Side-chain substitutions in a minibinder against holo-[acyl-carrier-protein] synthase

The binder covers a largely helical surface of holo-[acyl-carrier-protein] synthase from Lactobacillales, where aromatic side chains lie among charged ones beside a glycine-rich loop.

Target sequence: MIYGTGIDITDLARVQQVVSDYPAFLTRVLTPGELSDYQRLSGQRAVEFLAGRWSVKESYGKALGTGIGKAFGFQDLEVRDNAVGRPEVRRQPFRGIAHVSISHTATVVMTQVILERGQ

Starting minibinder, 94 residues: KEKAVKTLYDLFSKVIKENPELDIKEMKDLLIDEFDKLVEKIKEEGDKTEEGIEIVGMSYSDANIAIFLTFDVLRNGIDLTPEETIEKLVRMLR

Modelled complex:
């Protein structure tokens, strides 16, 4: 049973502007594991990664029905790439299955989260 | 847009200064509550000014950016004046 869905579209240039103006925001958004993954990247790839993780957390909050507010914060979801480069949920507050998709153009990232009851 | 950002900065800075013992996790929850109260007040009063519309339309992502930067300026040593903080927020928020 689908519990909820969420999508988000995030401009890469805006993400780059936010990190440039407020570098400390990086550690507000990314979990330690995500930060480690980010730190191995540079240039456009790093921007895409950060925007993807930010956007997927927005999508997740929408799928939960709470947004990124009191019940769900940036640090409560960890998404890391597996060995073949696909994003996987490693830690989450939802007791069920989370499906995550992340796509990019040269200028935009789009993410989708579908939450469904496991078991 | 600048008026809406200043209103949020003034609200958040006041709450942060009034609660010196709260850490960022506790403070974020309180500030999100205060943001939600402001949005509800604007809706109840029927404020259709450009400022009111902008605040009601602000995403939680944008509110979080404003909260974290304001907290870091006041508590974690980012050396920005109020005017500089507001200017940066105007650039970062939608």
């Amino acid at each position: 049973m689908i519990y909820g869905t969420g999508i988000d579209i995030t401009d890469l240039a805006r993400v780059q502007q936010v990190v440039s103006d407020y570098p400390a925001f990086l550690t507000r958004v990314l979990t330690p594991g995500e930060l480690s993954d980010y730190q191995r990247l540079s240039g456009q790839r790093a921007v895409e990664f950060l925007a993807g993780r930010w956007s997927v957390k927005e999508s997740y909050g929408k799928a939960l029905g709470t947004g990124i507010g009191k019940a769900f914060g940036f640090q409560d979801l960890e998404v890391r790439d597996n060995a073949v480069g696909r994003p996987e949920v490693r830690r989450q507050p939802f007791r069920g299955i989370a499906h995550v998709s992340i796509s990019h153009t040269a200028t935009v990232v789009m993410t989708q989260v579908i939450l469904e009851r496991g078991q | 847009k600048e008026k809406a950002v200043k209103t949020l900065y003034d609200l958040f800075s006041k709450v942060i200064k009034e609660n010196p013992e709260l850490d960022i996790k506790e403070m974020k929850d309180l500030l999100i509550d205060e943001f939600d109260k402001l949005v509800e007040k604007i809706k109840e009063e029927g404020d259709k000014t450009e400022e009111g519309i902008e605040i009601v339309g602000m995403s939680y992502s944008d509110a979080n950016i404003a909260i974290f930067l304001t907290f870091d300026v006041l508590r974690n040593g980012i050396d920005l004046t109020p005017e500089e903080t507001i200017e940066k927020l105007v650039r970062m928020l939608r």

Every structure and binding outcome described here comes from computation, and none from experiment. Each variant is built on the best design so far, initially the starting design, and is compared with it. Substitutions carry forward only where stated.

Q: If you try Asn76→His + Met92→Gln in the binder, what binding prediction do you anticipate?

A: A large decline. Met92, in binder helix 5, rests against target Val18, Asp21 and Tyr22, while the binder's loop residue Asn76 only grazes target Arg28. The variant cannot be placed reliably on the target. Polar glutamine may suit methionine's partly hydrophobic site poorly, but the two substitutions are not separated.

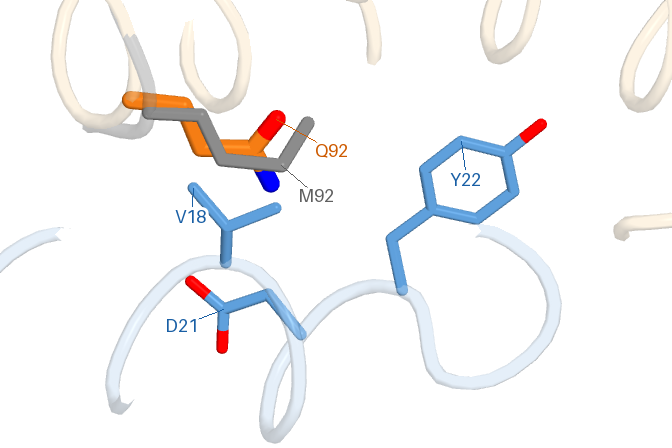
Binder Met92→Gln, with the old side chain in gray, the new one in orange, and target Val18, Asp21 and Tyr22 in blue. Each close-up shows one of several predicted models, with close polar atoms joined by dashes; the description keeps to bonds found in a majority of the models.

Q: True or false: Leu69→Ile + Met92→Gln boosts the binder's predicted affinity.

A: False; predicted affinity falls sharply. Leu69, in binder helix 4, lies against target Tyr22, as does binder Met92, and no dependable complex emerges once both change. Met92→Gln is common to this loss and the previous one, making it the likelier cause, although Ile69 may contribute.

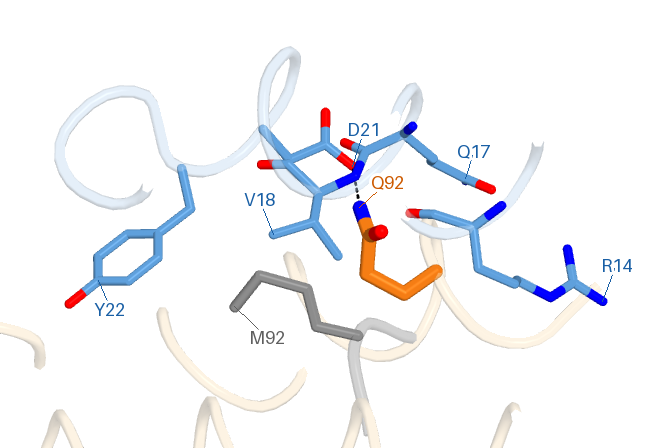
Binder Met92→Gln among target Arg14, Gln17, Val18, Asp21 and Tyr22.

Q: Does Arg91→Ile + Arg94→Lys in the binder compromise modelled recognition of the target?

A: No, modelled recognition is about the same. In binder helix 5, Ile91 trades arginine's salt bridge with target Asp21 for packing against target Gln17, which may compensate. At the binder's tail, Lys94 touches target Arg14 as arginine does, still leaving two positive charges close together.

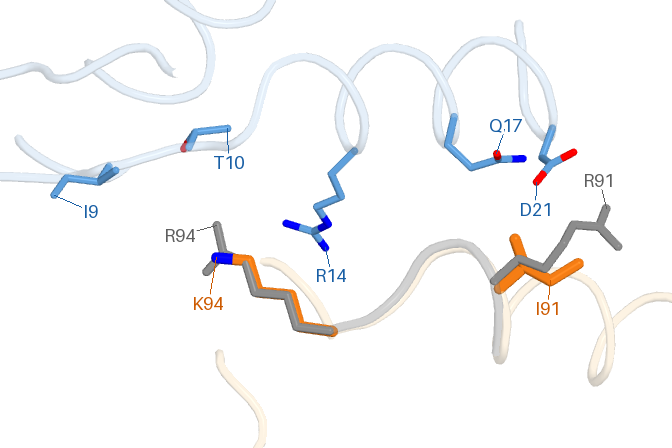
Binder Arg91→Ile + Arg94→Lys near target Arg14, Gln17 and Asp21.

Q: What do you expect Phe68→Ile in the binder to do to computed binding?

A: Computed binding becomes much worse. Phe68, in binder helix 4, nestles among target Tyr22, Phe25 and Arg28, whereas the isoleucine variant has no trustworthy bound arrangement. A smaller, branched side chain probably cannot span these residues as a flat aromatic ring does.

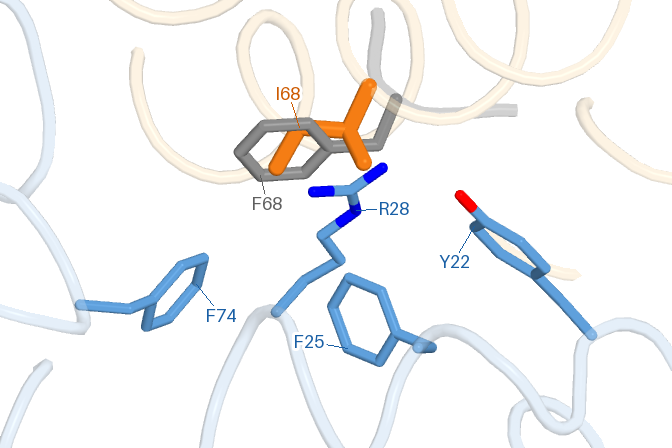
Binder Phe68→Ile with target Tyr22, Phe25, Arg28 and Phe74.

Q: True or false: Asp62→Leu raises the binder's expected affinity.

A: False; expected affinity stays level. Asp62, in binder helix 4, forms a salt bridge with target Arg14, and leucine packs against that arginine instead. Binder Tyr60 and Ser61 gain contacts with target Gly67 and Glu58 respectively, while binder Arg94 leaves target Arg14. Added packing and reduced repulsion may offset the lost charge pair.

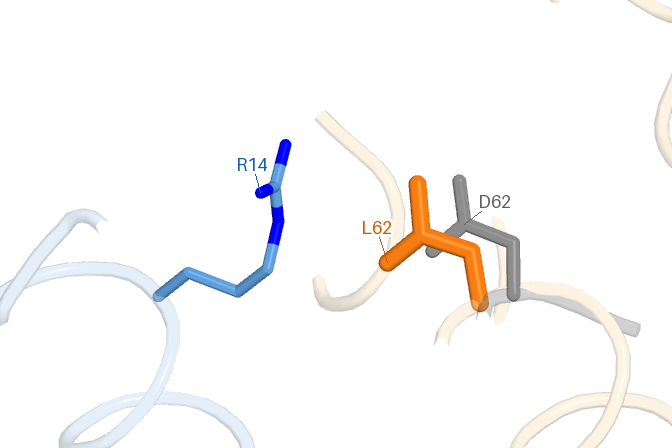
Binder Asp62→Leu beside target Arg14.

Q: Is Ile32→Thr + Asp72→Ser in the binder predicted to compromise recognition?

A: Yes, severely. Asp72, in binder helix 4, touches and hydrogen-bonds to target Tyr22 and forms a salt bridge with target Arg28. Ile32, in binder helix 2, merely brushes target Lys70. The variant's position on the target is uncertain. Short, uncharged serine cannot replace the salt bridge, a plausible cause that this pair does not isolate.

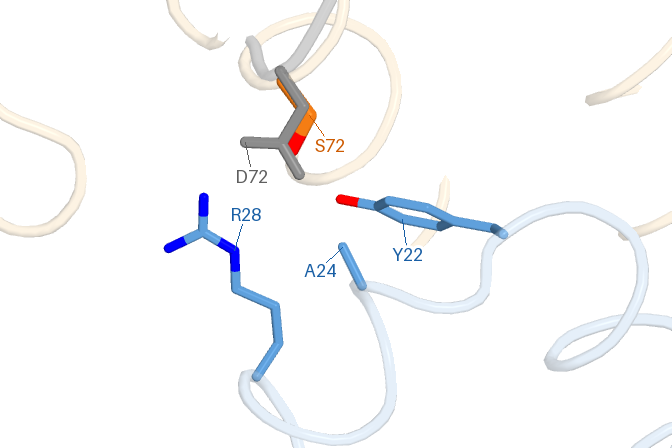
Binder Asp72→Ser, overlaid on the earlier design's pose, with target Tyr22, Ala24 and Arg28.

Q: If you make Asp33→Gln in the binder, what predicted outcome do you anticipate?

A: Essentially no change. Asp33, in binder helix 2, lies against target Lys70 and forms a salt bridge with it, while glutamine makes no lasting target contact. This charge pair appears dispensable, perhaps because water competes for both partners.

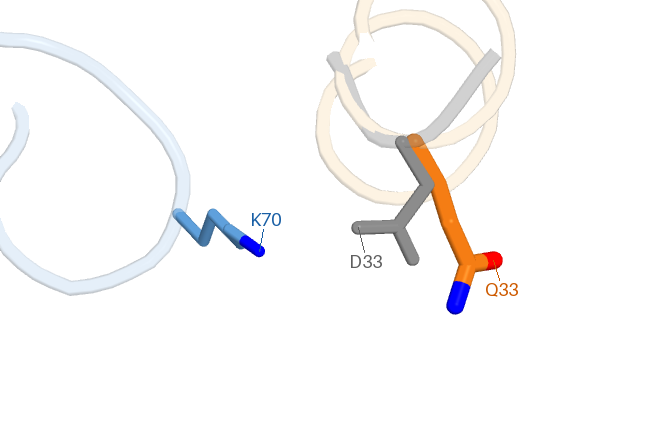
Binder Asp33→Gln beside target Lys70.

Q: True or false: Ile32→Met boosts the binder's computed affinity.

A: True, computed affinity goes up. Where isoleucine scarcely reaches target Lys70, methionine settles against target Gly69, and binder Tyr60 gains packing on target Gly67. The longer, flexible side chain probably fits better against the backbone that glycine leaves exposed. This variant becomes the best design so far, and Met32 carries forward.

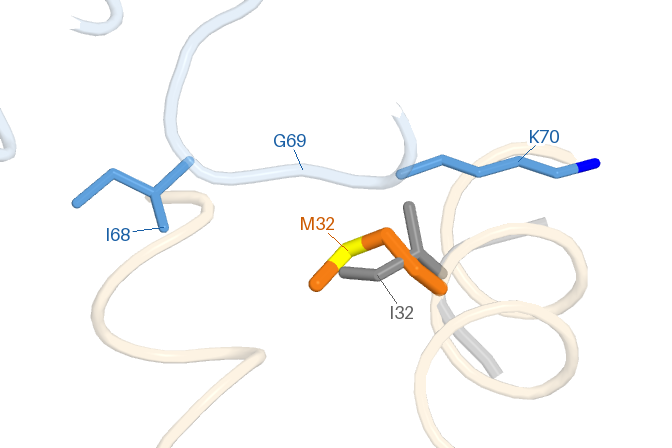
Binder Ile32→Met along target Ile68, Gly69 and Lys70.

Q: Does Tyr60→Asn + Asp72→Pro in the binder impair predicted recognition?

A: Yes, predicted recognition is far worse. Binder Tyr60 covers target Gly67 and Ile68, and binder Asp72 engages target Tyr22 and Arg28. With both replaced, no reliable complex is found. Asparagine lacks the ring, while proline removes the charge and may distort helix 4, so either substitution could be responsible.

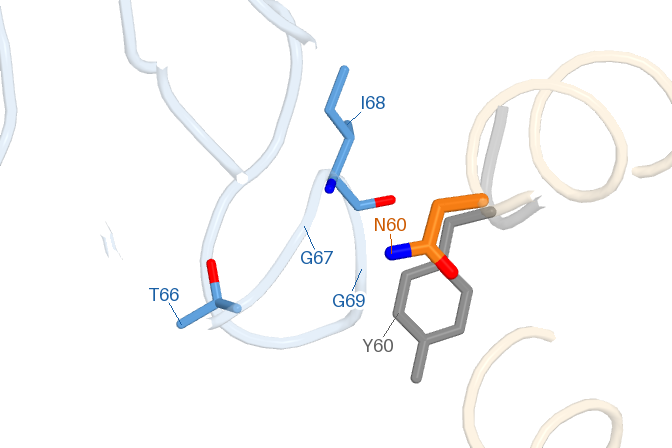
Binder Tyr60→Asn, overlaid on the earlier design's pose, with target Thr66, Gly67, Ile68 and Gly69.

Q: With Asn64→Met in the binder, what do you anticipate for modelled binding?

A: Essentially no change. At this helix 4 position, methionine keeps asparagine's packing against target Phe74 but loses its hydrogen bond to the backbone of target Ile68. Binder Lys28, Met32 and Tyr60 also lose contacts with the target loop, while binder Lys88 gains packing against target Asp21. The contacts do not explain why these losses cost so little.

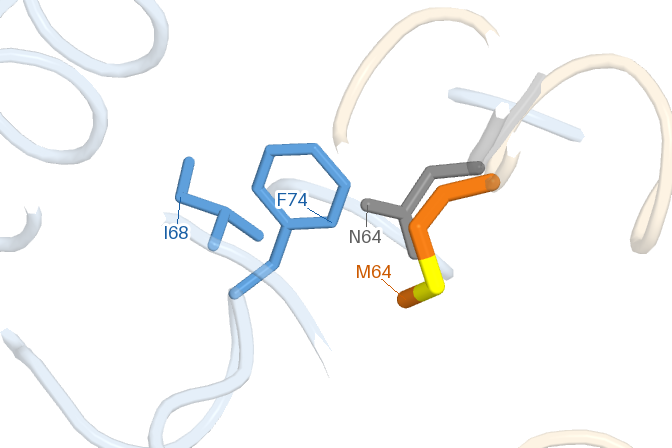
Binder Asn64→Met with target Ile68 and Phe74.

Q: True or false: Lys28→Arg in the binder increases predicted affinity.

A: True, predicted affinity rises. Lys28, in binder helix 2, hydrogen-bonds to the backbone of target Gly69; arginine reaches the backbone of both Gly69 and Lys70. Its several hydrogen-bond donors probably suit the loop's carbonyls. Binder Met32 also gains packing against target Lys70, although binder Lys88 loses its salt bridge with target Asp21. Arg28 joins Met32 in the best design so far.

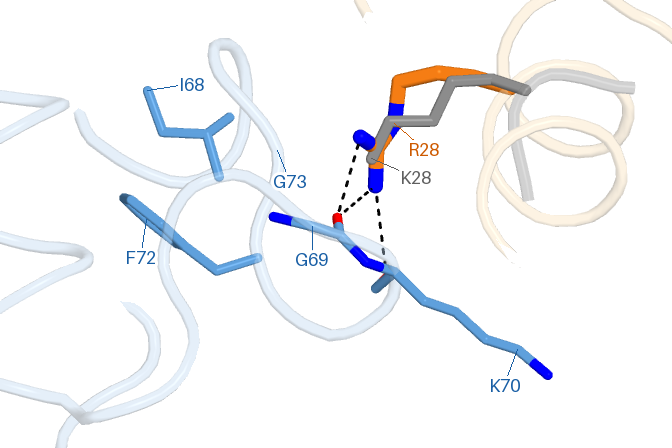
Binder Lys28→Arg near target Gly69, Lys70, Phe72 and Gly73.

Q: Does Leu69→Phe in the binder compromise computed recognition?

A: No, computed recognition is essentially unaffected. Like leucine, phenylalanine leans on target Tyr22 and hydrogen-bonds to it through the binder backbone. Binder Lys88 exchanges a hydrogen bond to the backbone of target Asp21 for a salt bridge with that residue. The ring seems to fit without adding anything, and Leu69 stays.

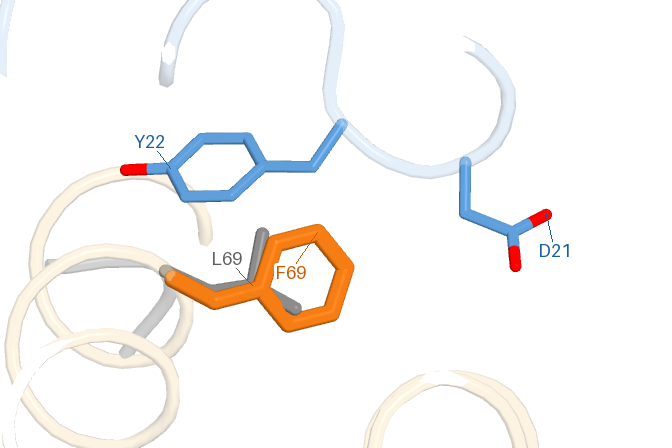
Binder Leu69→Phe beside target Asp21 and Tyr22.

Q: If you try Asp72→Gln in the binder, how does predicted binding respond?

A: It declines steeply. Aspartate engages both Tyr22 and Arg28 of the target, and the glutamine variant finds no convincing placement. Glutamine can still form hydrogen bonds but is neutral and longer, so this single substitution suggests that aspartate's charge, its short reach, or both matter.

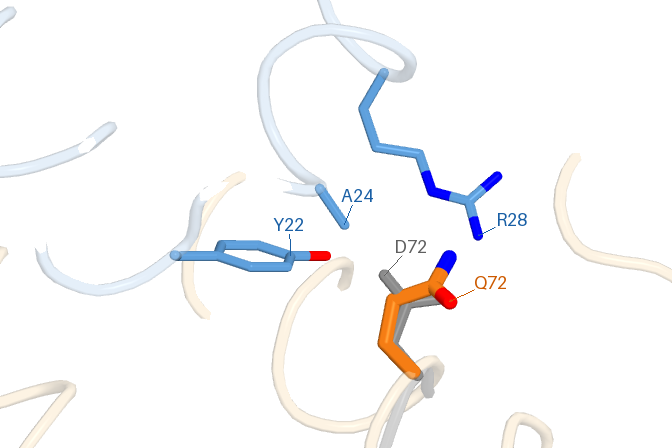
Binder Asp72→Gln, overlaid on the earlier design's pose, with target Tyr22, Ala24 and Arg28.

Q: True or false: Arg28→Lys + Met92→Phe in the binder boosts modelled affinity.

A: False; modelled affinity goes down. Binder Lys28 only skims the target loop, losing arginine's hydrogen bonds, and binder Met32, Tyr60 and Asn64 each lose a contact there. Binder Phe92 keeps methionine's packing against target Val18, Asp21 and Tyr22. Undoing the favorable Lys28→Arg probably contributes, while phenylalanine's own effect remains unknown.

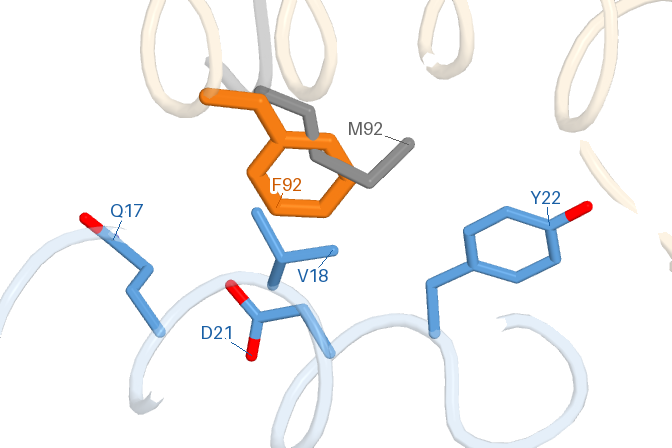
Binder Met92→Phe among target Gln17, Val18, Asp21 and Tyr22.

Q: Is Ile24→Asn + Arg28→Asn in the binder expected to compromise recognition?

A: Yes, expected recognition worsens. In binder helix 2, position 24 loses its faint contact with target Arg28, and Asn28 hardly reaches target Gly69. Binder Asp33 and Tyr60 lose some packing against the target loop, though binder Asp36 gains a salt bridge with target Lys70. Asparagine may be too short to reproduce arginine's hydrogen bonds, but position 24 could also matter.

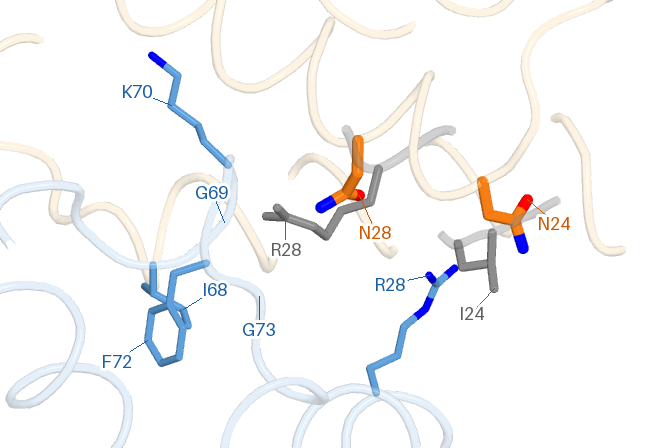
Binder Ile24→Asn + Arg28→Asn with target Arg28, Gly69, Lys70 and Phe72.

Q: What binding prediction do you anticipate for Asp29→Tyr + Asp72→His in the binder?

A: A large decline. Asp29, in binder helix 2, has only a glancing contact with target Lys70, whereas binder Asp72 holds target Tyr22 and Arg28. The variant yields no dependable binding geometry. Losing Asp72 is the likelier cause, given the result for Asp72→Gln alone, although bulky Tyr29 cannot be cleared.

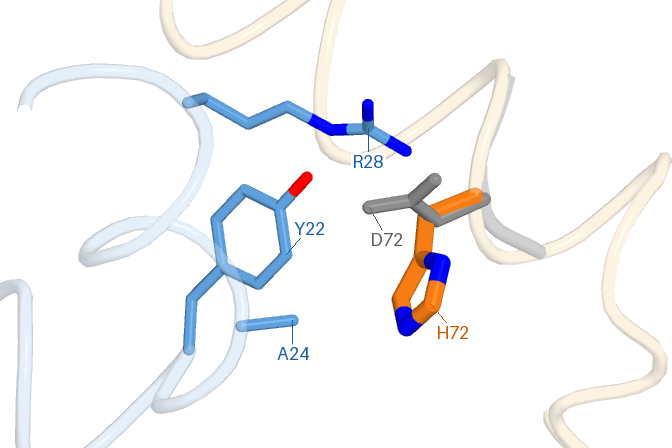
Binder Asp72→His, overlaid on the earlier design's pose, with target Tyr22, Ala24 and Arg28.

Q: True or false: Asp29→Pro + Ser61→Thr raises the binder's predicted affinity.

A: True, predicted affinity goes up. Binder Pro29 packs against target Lys70, which aspartate only grazes. In binder helix 4, Thr61 keeps serine's hydrogen bond to target Glu58 and replaces the one to target Trp54 with packing. Binder Lys88 and Arg91 gain contacts with target Asp21 and Gln17 respectively, while binder Arg28 loses its bond to target Lys70. Added nonpolar contact may explain the gain, but neither substitution is tested alone. Both carry forward.

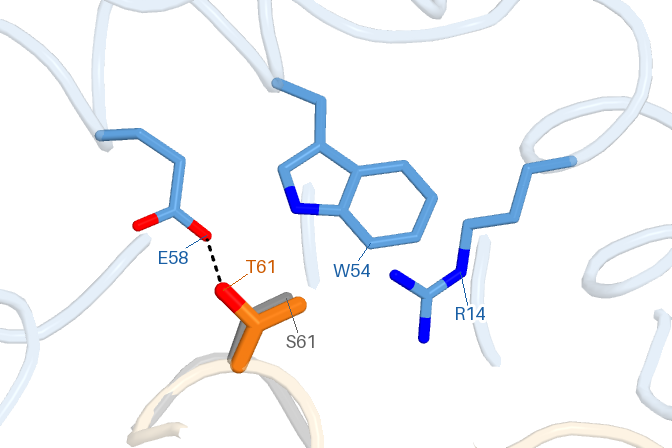
Binder Ser61→Thr with target Arg14, Trp54 and Glu58.

Q: Does Arg91→Gly in the binder compromise modelled recognition?

A: No, modelled recognition holds about level. Glycine keeps the hydrogen bond from the binder backbone to target Gln17, which needs no side chain. The salt bridge with target Asp21 disappears, as does binder Lys88's packing there. As in the Ile91 variant, that bridge appears to add little. Arg91 stays.

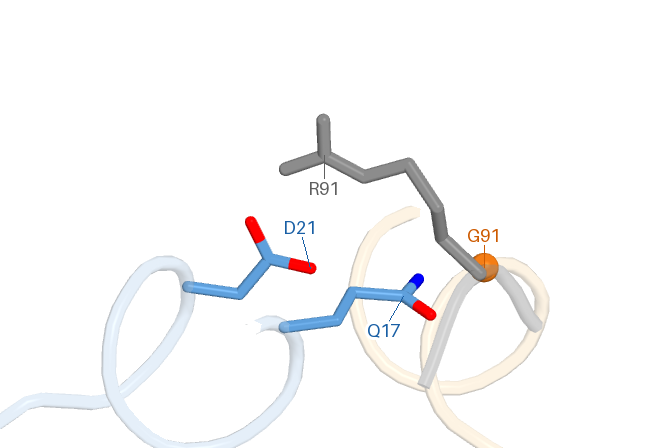
Binder Arg91→Gly near target Gln17 and Asp21.

The best design overall carries Lys28→Arg + Asp29→Pro + Ile32→Met + Ser61→Thr. It is predicted to bind far better than the starting design, with a confidently modelled interface.

Its sequence: KEKAVKTLYDLFSKVIKENPELDIKEMRPLLMDEFDKLVEKIKEEGDKTEEGIEIVGMSYTDANIAIFLTFDVLRNGIDLTPEETIEKLVRMLR

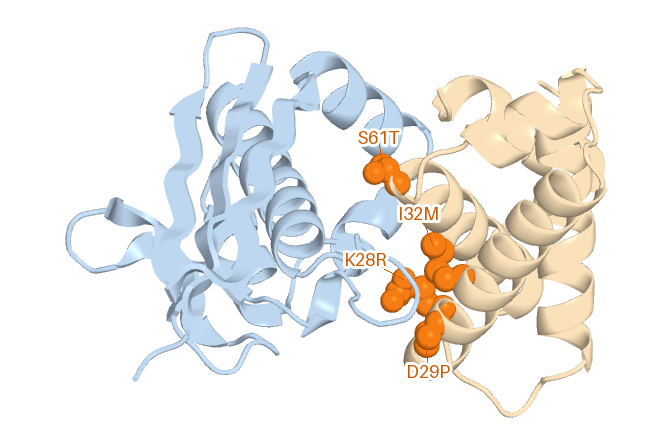
The whole final complex, with the target in pale blue, the binder in pale orange, and side chains that differ from the start as orange spheres.

The predictions favor a binder anchored around target Tyr22, Phe25 and Arg28. The clearest requirements are on binder helix 4: an aromatic ring at position 68 and aspartate at 72. Binder position 92 appears to need a hydrophobic side chain such as methionine against target Val18 and Tyr22, although that evidence comes only from paired substitutions.

Along target Gly69 and Lys70, the predictions favor reach, with arginine at binder position 28 donating hydrogen bonds to the loop's backbone and methionine at 32 packing against it. Binder Pro29 and Thr61 are favored as a pair, lying against target Lys70 and Trp54 respectively. The salt bridges from binder positions 33, 62 and 91 each appear replaceable, and the binder tolerates methionine at 64 and phenylalanine at 69.

The predictions argue most strongly against replacing binder Asp72 or trading Phe68 for a smaller branched residue, and more tentatively against a polar side chain at binder position 92 or a shorter one at 28.